The target is an ArsR family transcriptional regulator from Leptonema illini.

Target sequence: MLADPEVQSLKAVADPVRLRILHMLFHQKELCVCQFSAVLRISYTSLSKHLQILKQAGLVTDDRRGRWVYYAIARQSWNPSAKAVLACARRLTTGQPYTTDLLDTGKVLCCELEDVASRGPAFFDSAQSGKKSCATC

Starting binder sequence: SREPLSDAEEEELEAELLRLAEENGVPIPRERARRLVEAFRANGFSAATIREFFRAFLEALREQRREQQ

Folding the sequences together gives this model.
Amino acid sequence: MLADPEVQSLKAVADPVRLRILHMLFHQKELCVCQFSAVLRISYTSLSKHLQILKQAGLVTDDRRGRWVYYAIARQSWNPSAKAVLACARRLTTGQPYTTDLLDTGKVLCCELEDVASRGPAFFDSAQSGKKSCATC
Amino acid sequence: SREPLSDAEEEELEAELLRLAEENGVPIPRERARRLVEAFRANGFSAATIREFFRAFLEALREQRREQQ
């Protein structure tokens, strides 16, 4: 019989934004909160709630480096369901919007974190000035 | 854009989840299946996507438990 913790683990990935977060982390060792905000086009407040849900489910870990917080897939999780839940998320995160998310992640990775953070969820807006914000990649 | 689940689709999916869980040796109580389907409905997933997720998750969980034996 599935226990309540297993149901809670499934609920953690039963969200389009959280599936996109996980998919981005399947293809990058780690990402900073500002980089998620840019790619997903969501506020830091909304993003923080999603990341906390994933962390509380044992699916991701965070690492503070100065003022920057990085997230990664939990390599060893206290949650015995985490491996199965993550494997299912990998199978379901194909096609759009996940393909575009990876392309956008690559673009964001070419930019200084300060520049990404200053633009936040508007990073990709065409109305933004200052297109010379990214280093060569 | 995805169409939201109807009440009838939600009930059918709940019954399907209970059946799939039993077939995979990891039965779940009806109340828990209902709450899980409601969470997927609240987030706008299609029934097809939810079925694929359930099947893949239950198979992975069954394989994980077999490896621990």

All structures and binding effects described here are computational predictions, not experimental measurements.

## Trial 1: R32->K and A60->E

Binder R32, in helix 2, forms a salt bridge with target D4, hydrogen-bonds to the backbone of L2 and rests against V7. Binder A60, in helix 3, touches target A84. With R32->K and A60->E together, predicted affinity rises, and this design becomes the template, the best so far and the basis for further edits.

K32 keeps the contacts with target D4 and V7 but loses the hydrogen bond, while E60 still lies against A84. These contacts do not explain the gain, and neither edit can be credited alone.

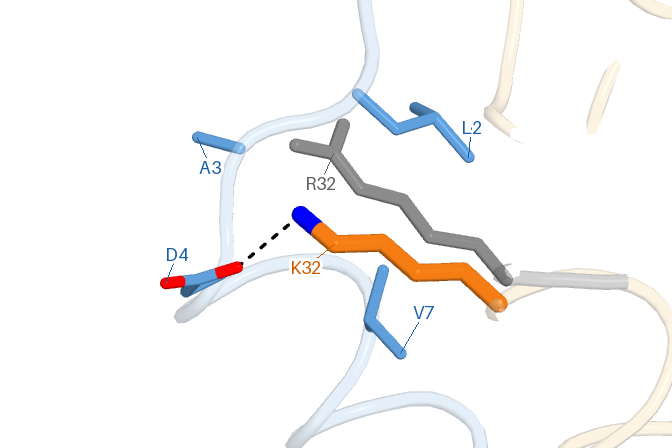
R32->K beside target L2, A3, D4 and V7, with the old side chain gray, the new one orange and target residues blue. In every panel, a dashed line is a polar contact in that particular model; the text follows the consensus of the predictions, so the two can differ.

## Trial 2: R35->I and L36->E

These edits alter neighbors in helix 2, where R35 grazes target K11 and L36 sits against V7, L10 and K11. Predicted affinity falls, and the template stands.

I35 now leans on target K11, and E36 reaches the same residues as the leucine did. Placing a carboxylate against nonpolar V7 and L10 probably carries a desolvation cost, though removing the arginine may also contribute.

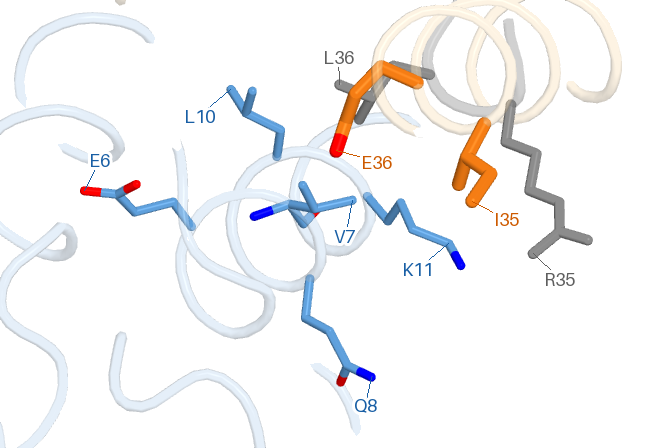
L36->E and R35->I with target E6, V7, Q8, L10 and K11.

## Trial 3: E52->D

E52->D shortens an acidic side chain in helix 3 that forms a salt bridge with target R91. Predicted affinity is about the same, so the template keeps E52.

The aspartate only just reaches R91. This particular ion pair seems to be worth little, as is common where water competes for both charges.

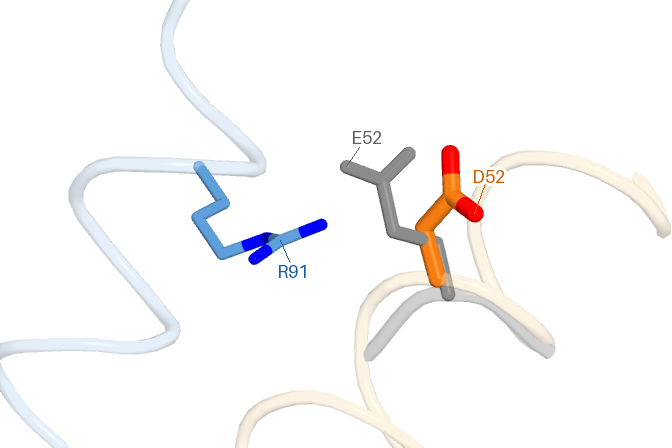
E52->D beside target R91.

## Trial 4: P29->S and L36->V

P29->S replaces a residue that touches target M1 from the loop before helix 2. L36->V trims the side chain lying against target V7, L10 and K11. The pair raises predicted affinity, and both edits enter the template.

S29 only brushes M1, and V36 retains the contact with L10. Nearby, binder R35 gains a salt bridge to target D4 and a contact with V7, and binder A39 meets target K11. A smaller residue that is still nonpolar may let helix 2 settle more favorably, although its effect cannot be separated from that of the loop edit.

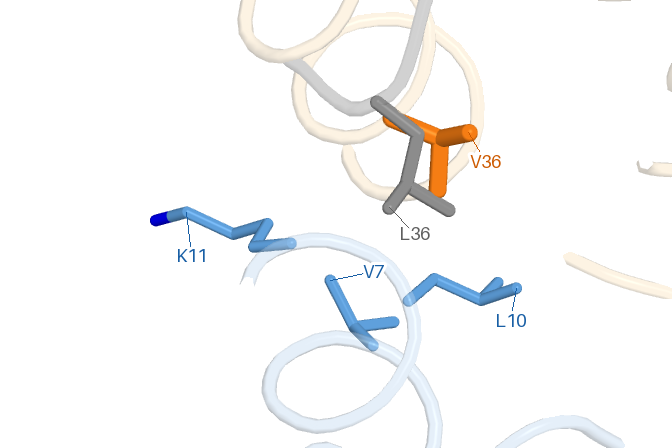
L36->V with target V7, L10 and K11.

## Trial 5: P27->D

P27->D changes a loop residue that lies against target M1 and shares a backbone hydrogen bond with L2. There is little change in predicted affinity, and the edit is not kept.

D27 has no stable partner, and binder V26 and I28 also let go of target L2. The loop's hold on the target's N-terminus appears dispensable here, or else is offset by a new contact between binder V36 and target V7.

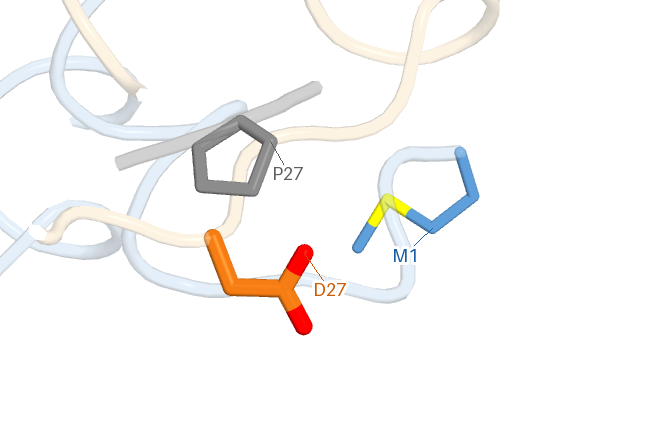
P27->D near target M1.

## Trial 6: V36->Q and R65->K

V36->Q replaces the valine resting on target L10, while R65->K alters a helix 3 residue with no lasting target contact in this template. Predicted affinity falls sharply, and both edits are discarded.

Q36 touches target V7 and L10, K65 remains unengaged, and binder R35 loses its contacts with target D4 and V7. Position 36 is the likelier cause: as in trial 2, a polar group meets a nonpolar patch. Neither trial tests that position alone.

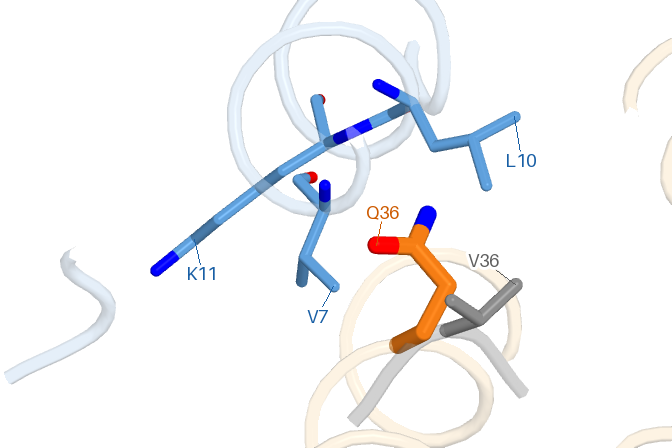
V36->Q with target V7, L10 and K11.

## Trial 7: E52->K and E59->M

Both edits remove negative charge from helix 3. In the current template E52 has no persistent partner, whereas E59 forms a salt bridge with target R91. The result is a large fall in predicted affinity, and the template is unchanged.

K52 skims target L92, M59 hardly reaches R91, and the salt bridge from binder R35 to target D4 also disappears. A less acidic surface plausibly suits R91 poorly, but each edit's share of the loss is unknown.

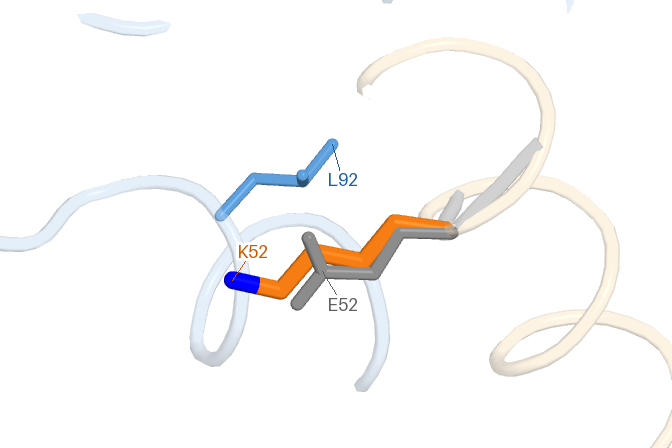
E52->K beside target L92.

## Trial 8: F45->L and F53->I

Here aliphatic side chains replace aromatic ones. F45, in the loop between helices 2 and 3, covers target A14, D15, P16 and L19, and F53, in helix 3, contacts target L10, V13, C88 and L92. Predicted affinity falls, so both phenylalanines stay.

L45 reaches only A14 and P16, and I53 only L92. Binder V26 and P27 also lose their target contacts. Thinner coverage of the hydrophobic surface is a reasonable explanation, though this trial cannot say which ring matters.

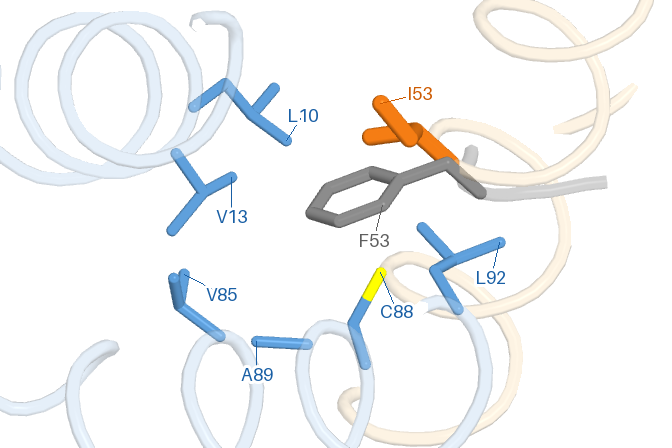
F53->I among target L10, V13, V85, C88, A89 and L92.

## Trial 9: F40->I

F40->I exchanges a helix 2 ring that touches target A14 for a smaller, branched side chain. This lowers predicted affinity, and the template retains F40.

I40 still touches A14, but binder V26 and P27 release the target's N-terminus. The local contact does not account for the loss, and a similar release was tolerated in trial 5. The ring may help support the binder's own packing.

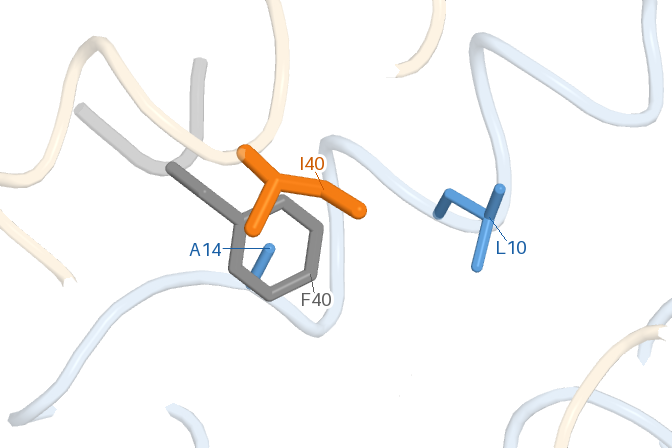
F40->I with target L10 and A14.

## Trial 10: E67->Q

Near the end of helix 3, E67->Q neutralizes a residue that forms a salt bridge with target K83. Predicted affinity holds roughly steady, and the edit is set aside.

Q67 makes no lasting contact, while binder Q64 comes to rest on K83. As in trial 3, a salt bridge proves expendable, perhaps because this one lies at the edge of the interface.

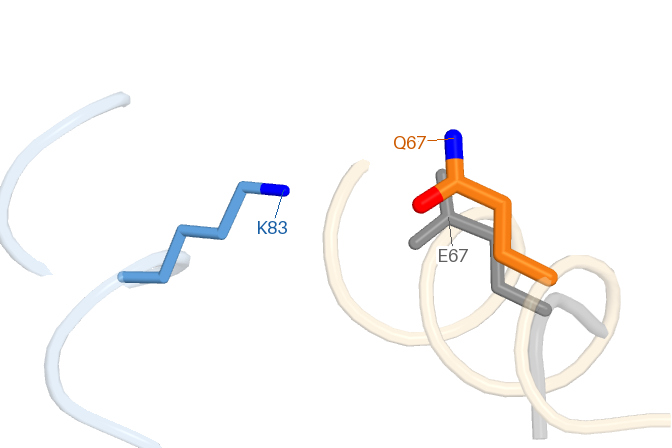
E67->Q beside target K83.

## Trial 11: F54->Y

F54->Y adds a hydroxyl to a helix 3 ring that contacts target L2 and L10. Predicted affinity scarcely moves, and F54 remains in the template.

Y54 stays on L10 and hydrogen-bonds to target E6, but it no longer meets L2, nor do binder V26 and P27. The new polar interaction may simply balance what is lost.

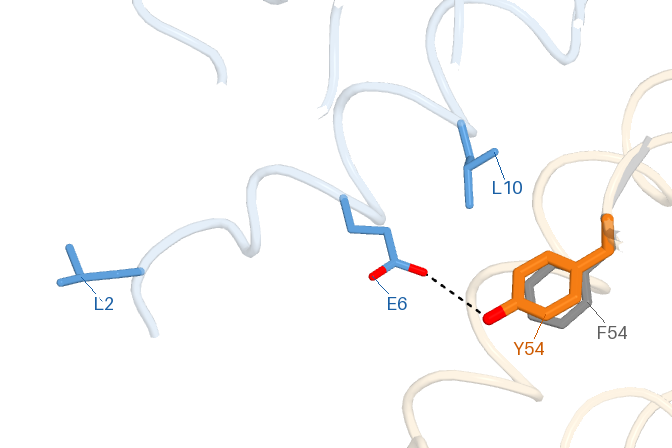
F54->Y with target L2, E6 and L10.

## Trial 12: E60->R

E60->R reverses a charge in helix 3. In this template, E60 lies against target A84 and A87 and forms a salt bridge with R91. A steep fall in predicted affinity follows, and the glutamate is retained.

R60 still touches both alanines, but the bridge to R91 is gone, as is the one from binder E67 to target K83. Losing the latter cost little in trial 10, so the likely problem is a positive charge replacing a negative one near R91.

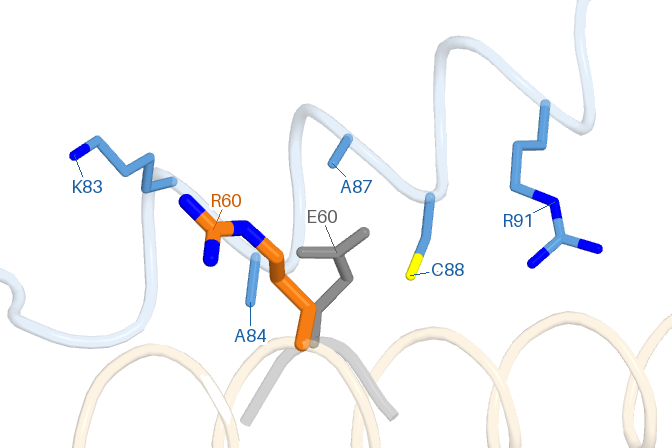
E60->R with target K83, A84, A87, C88 and R91.

## Trial 13: T49->R

T49->R puts a long, basic side chain early in helix 3, where threonine makes no consistent contact with the target. Predicted affinity rises, and R49 joins the template.

The arginine lies against target L92 and hydrogen-bonds to its backbone. Reach probably explains the benefit: the aliphatic stem can meet the leucine, while the guanidinium group suits the free carbonyls typical of a helix's C-terminal end.

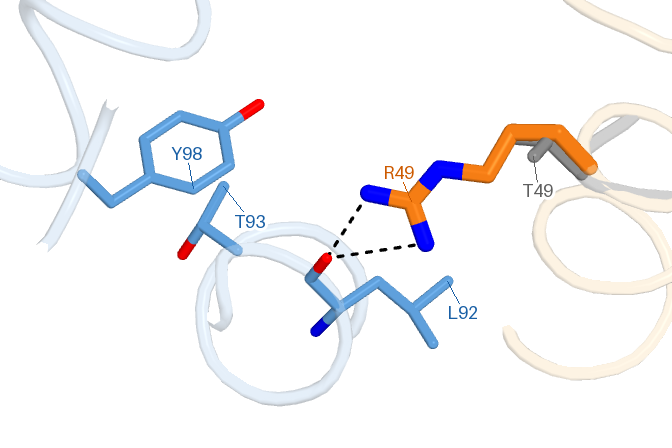
T49->R with target L92, T93 and Y98.

## Trial 14: V26->S

V26->S makes a loop residue that touches target L2 smaller and more polar. The edit brings a rise in predicted affinity and is carried forward.

S26 still touches L2. Binder L58 now meets that leucine too, while binder F57 loses contact with target S81. Serine may allow a more comfortable loop conformation, but the contacts alone give no clear reason.

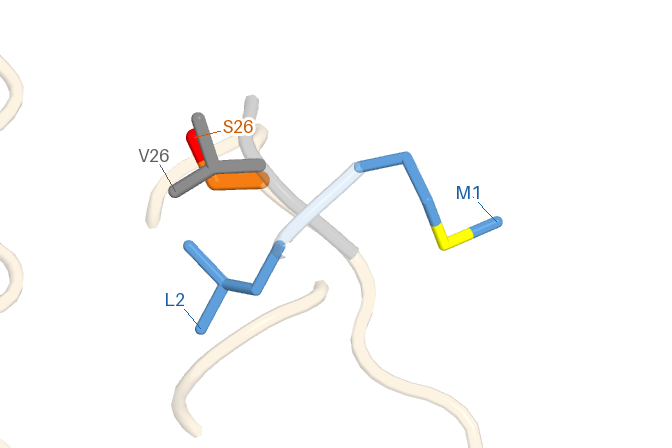
V26->S beside target M1 and L2.

## Trial 15: F53->I

F53->I is now made alone, in a template where the ring contacts target L19, C88 and L92. Predicted affinity is essentially unchanged, and the template keeps F53.

I53 touches only L92, while binder F40 gains a contact with target V13. A smaller hydrophobic residue seems sufficient here. This points toward F45->L, or the combination, as the cause of the loss in trial 8, although the templates differ.

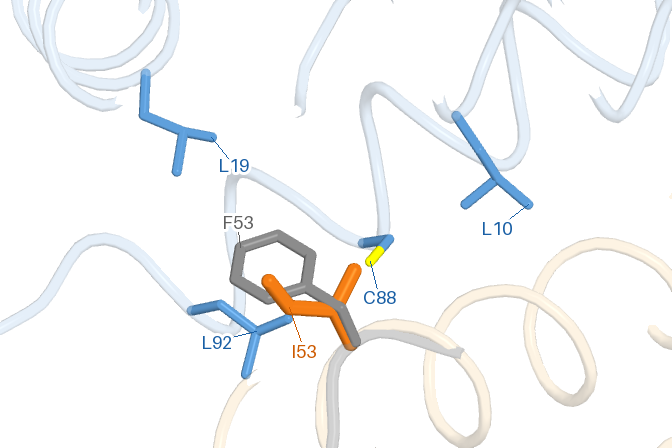
F53->I with target L10, L19, C88 and L92.

## Trial 16: F53->R

F53->R introduces a charge at the same site, in place of the ring against target L19, C88 and L92. Predicted affinity falls a long way, and the edit is dropped.

Like isoleucine, arginine retains only L92, so the ring's missing contacts are unlikely to be the whole cause. Binder F40 also parts from target L10, and binder F45 from target L19. A charge in this hydrophobic cluster probably costs hydration and disturbs its neighbors.

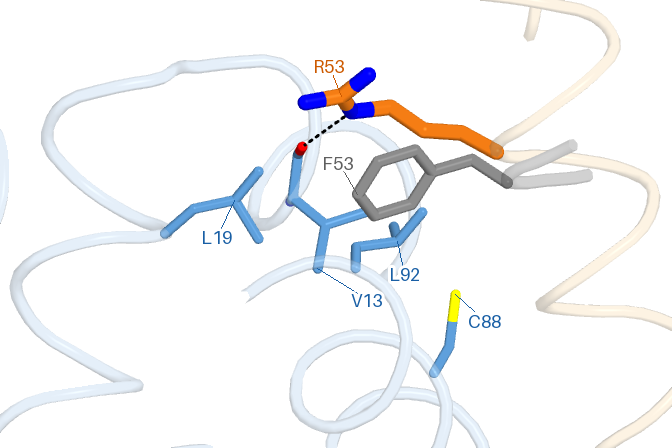
F53->R with target V13, L19, C88 and L92.

## Trial 17: P27->W

P27->W places an indole in the loop, where proline touches target M1 and makes a backbone hydrogen bond with L2. The fall in predicted affinity is large, and the template stays as it is.

W27 merely grazes target D4. Binder S26 and I28 leave target L2, and binder K32 leaves target A3. Aspartate shed similar contacts without penalty in an earlier template, so their loss is not a sufficient explanation. The bulk of tryptophan may force a less favorable arrangement of the loop.

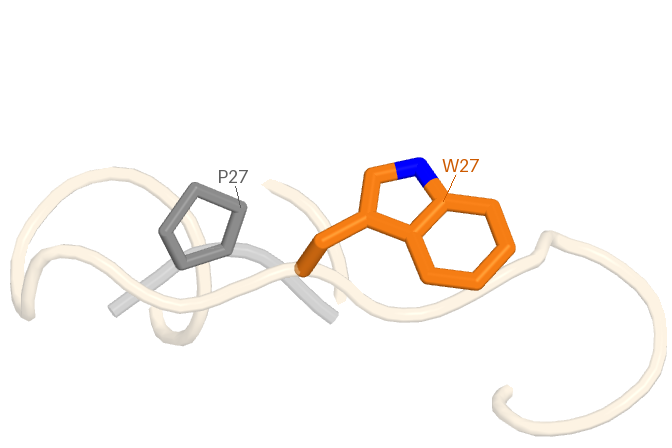
P27->W with the old binder laid onto the new pose, and no target residue near enough to be drawn.

## The resulting design

The best design is the template from trial 14, carrying V26->S, P29->S, R32->K, L36->V, T49->R and A60->E. Its predicted affinity is far above that of the starting binder, and its interface is modelled with confidence.

Final binder sequence: SREPLSDAEEEELEAELLRLAEENGSPISREKARRVVEAFRANGFSAARIREFFRAFLEELREQRREQQ

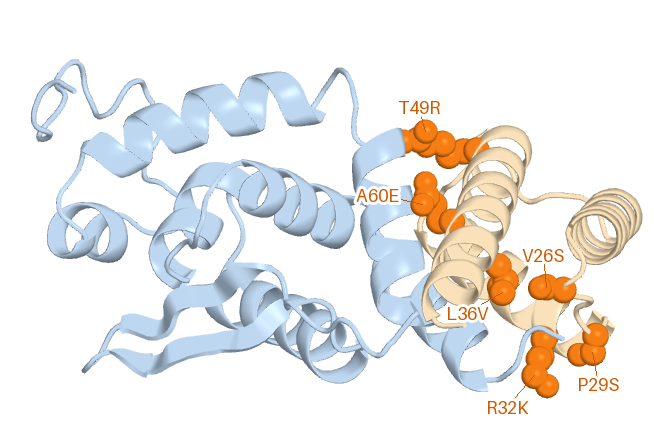
The whole final complex, with the target pale blue, the binder pale orange and side chains that differ from the start as orange spheres.

## What the target asks of a binder

The predictions favor a hydrophobic center, with binder V36, F40, F45, F53, F54 and F57 covering the surface around target L10, A14, L19, V85, C88 and L92. Phenylalanine is preferred to isoleucine at 40, whereas 53 accepts isoleucine and 54 accepts tyrosine. Paired edits suggest a small nonpolar residue at 36 and a ring at 45. F57 is untested, as is binder N43, which hydrogen-bonds to the backbone of target A14.

Around this center, the predictions favor glutamate at binder position 60, and probably 59, facing target R91. They also favor arginine at 49 to reach the backbone of target L92, and serine at 26 beside target L2. Salt bridges from binder positions 52 and 67 appear to add little.

The predictions argue against arginine at binder positions 53 and 60 and tryptophan at 27. Less certainly, they also disfavor a polar side chain at 36 and a loss of negative charge at 52 and 59 together.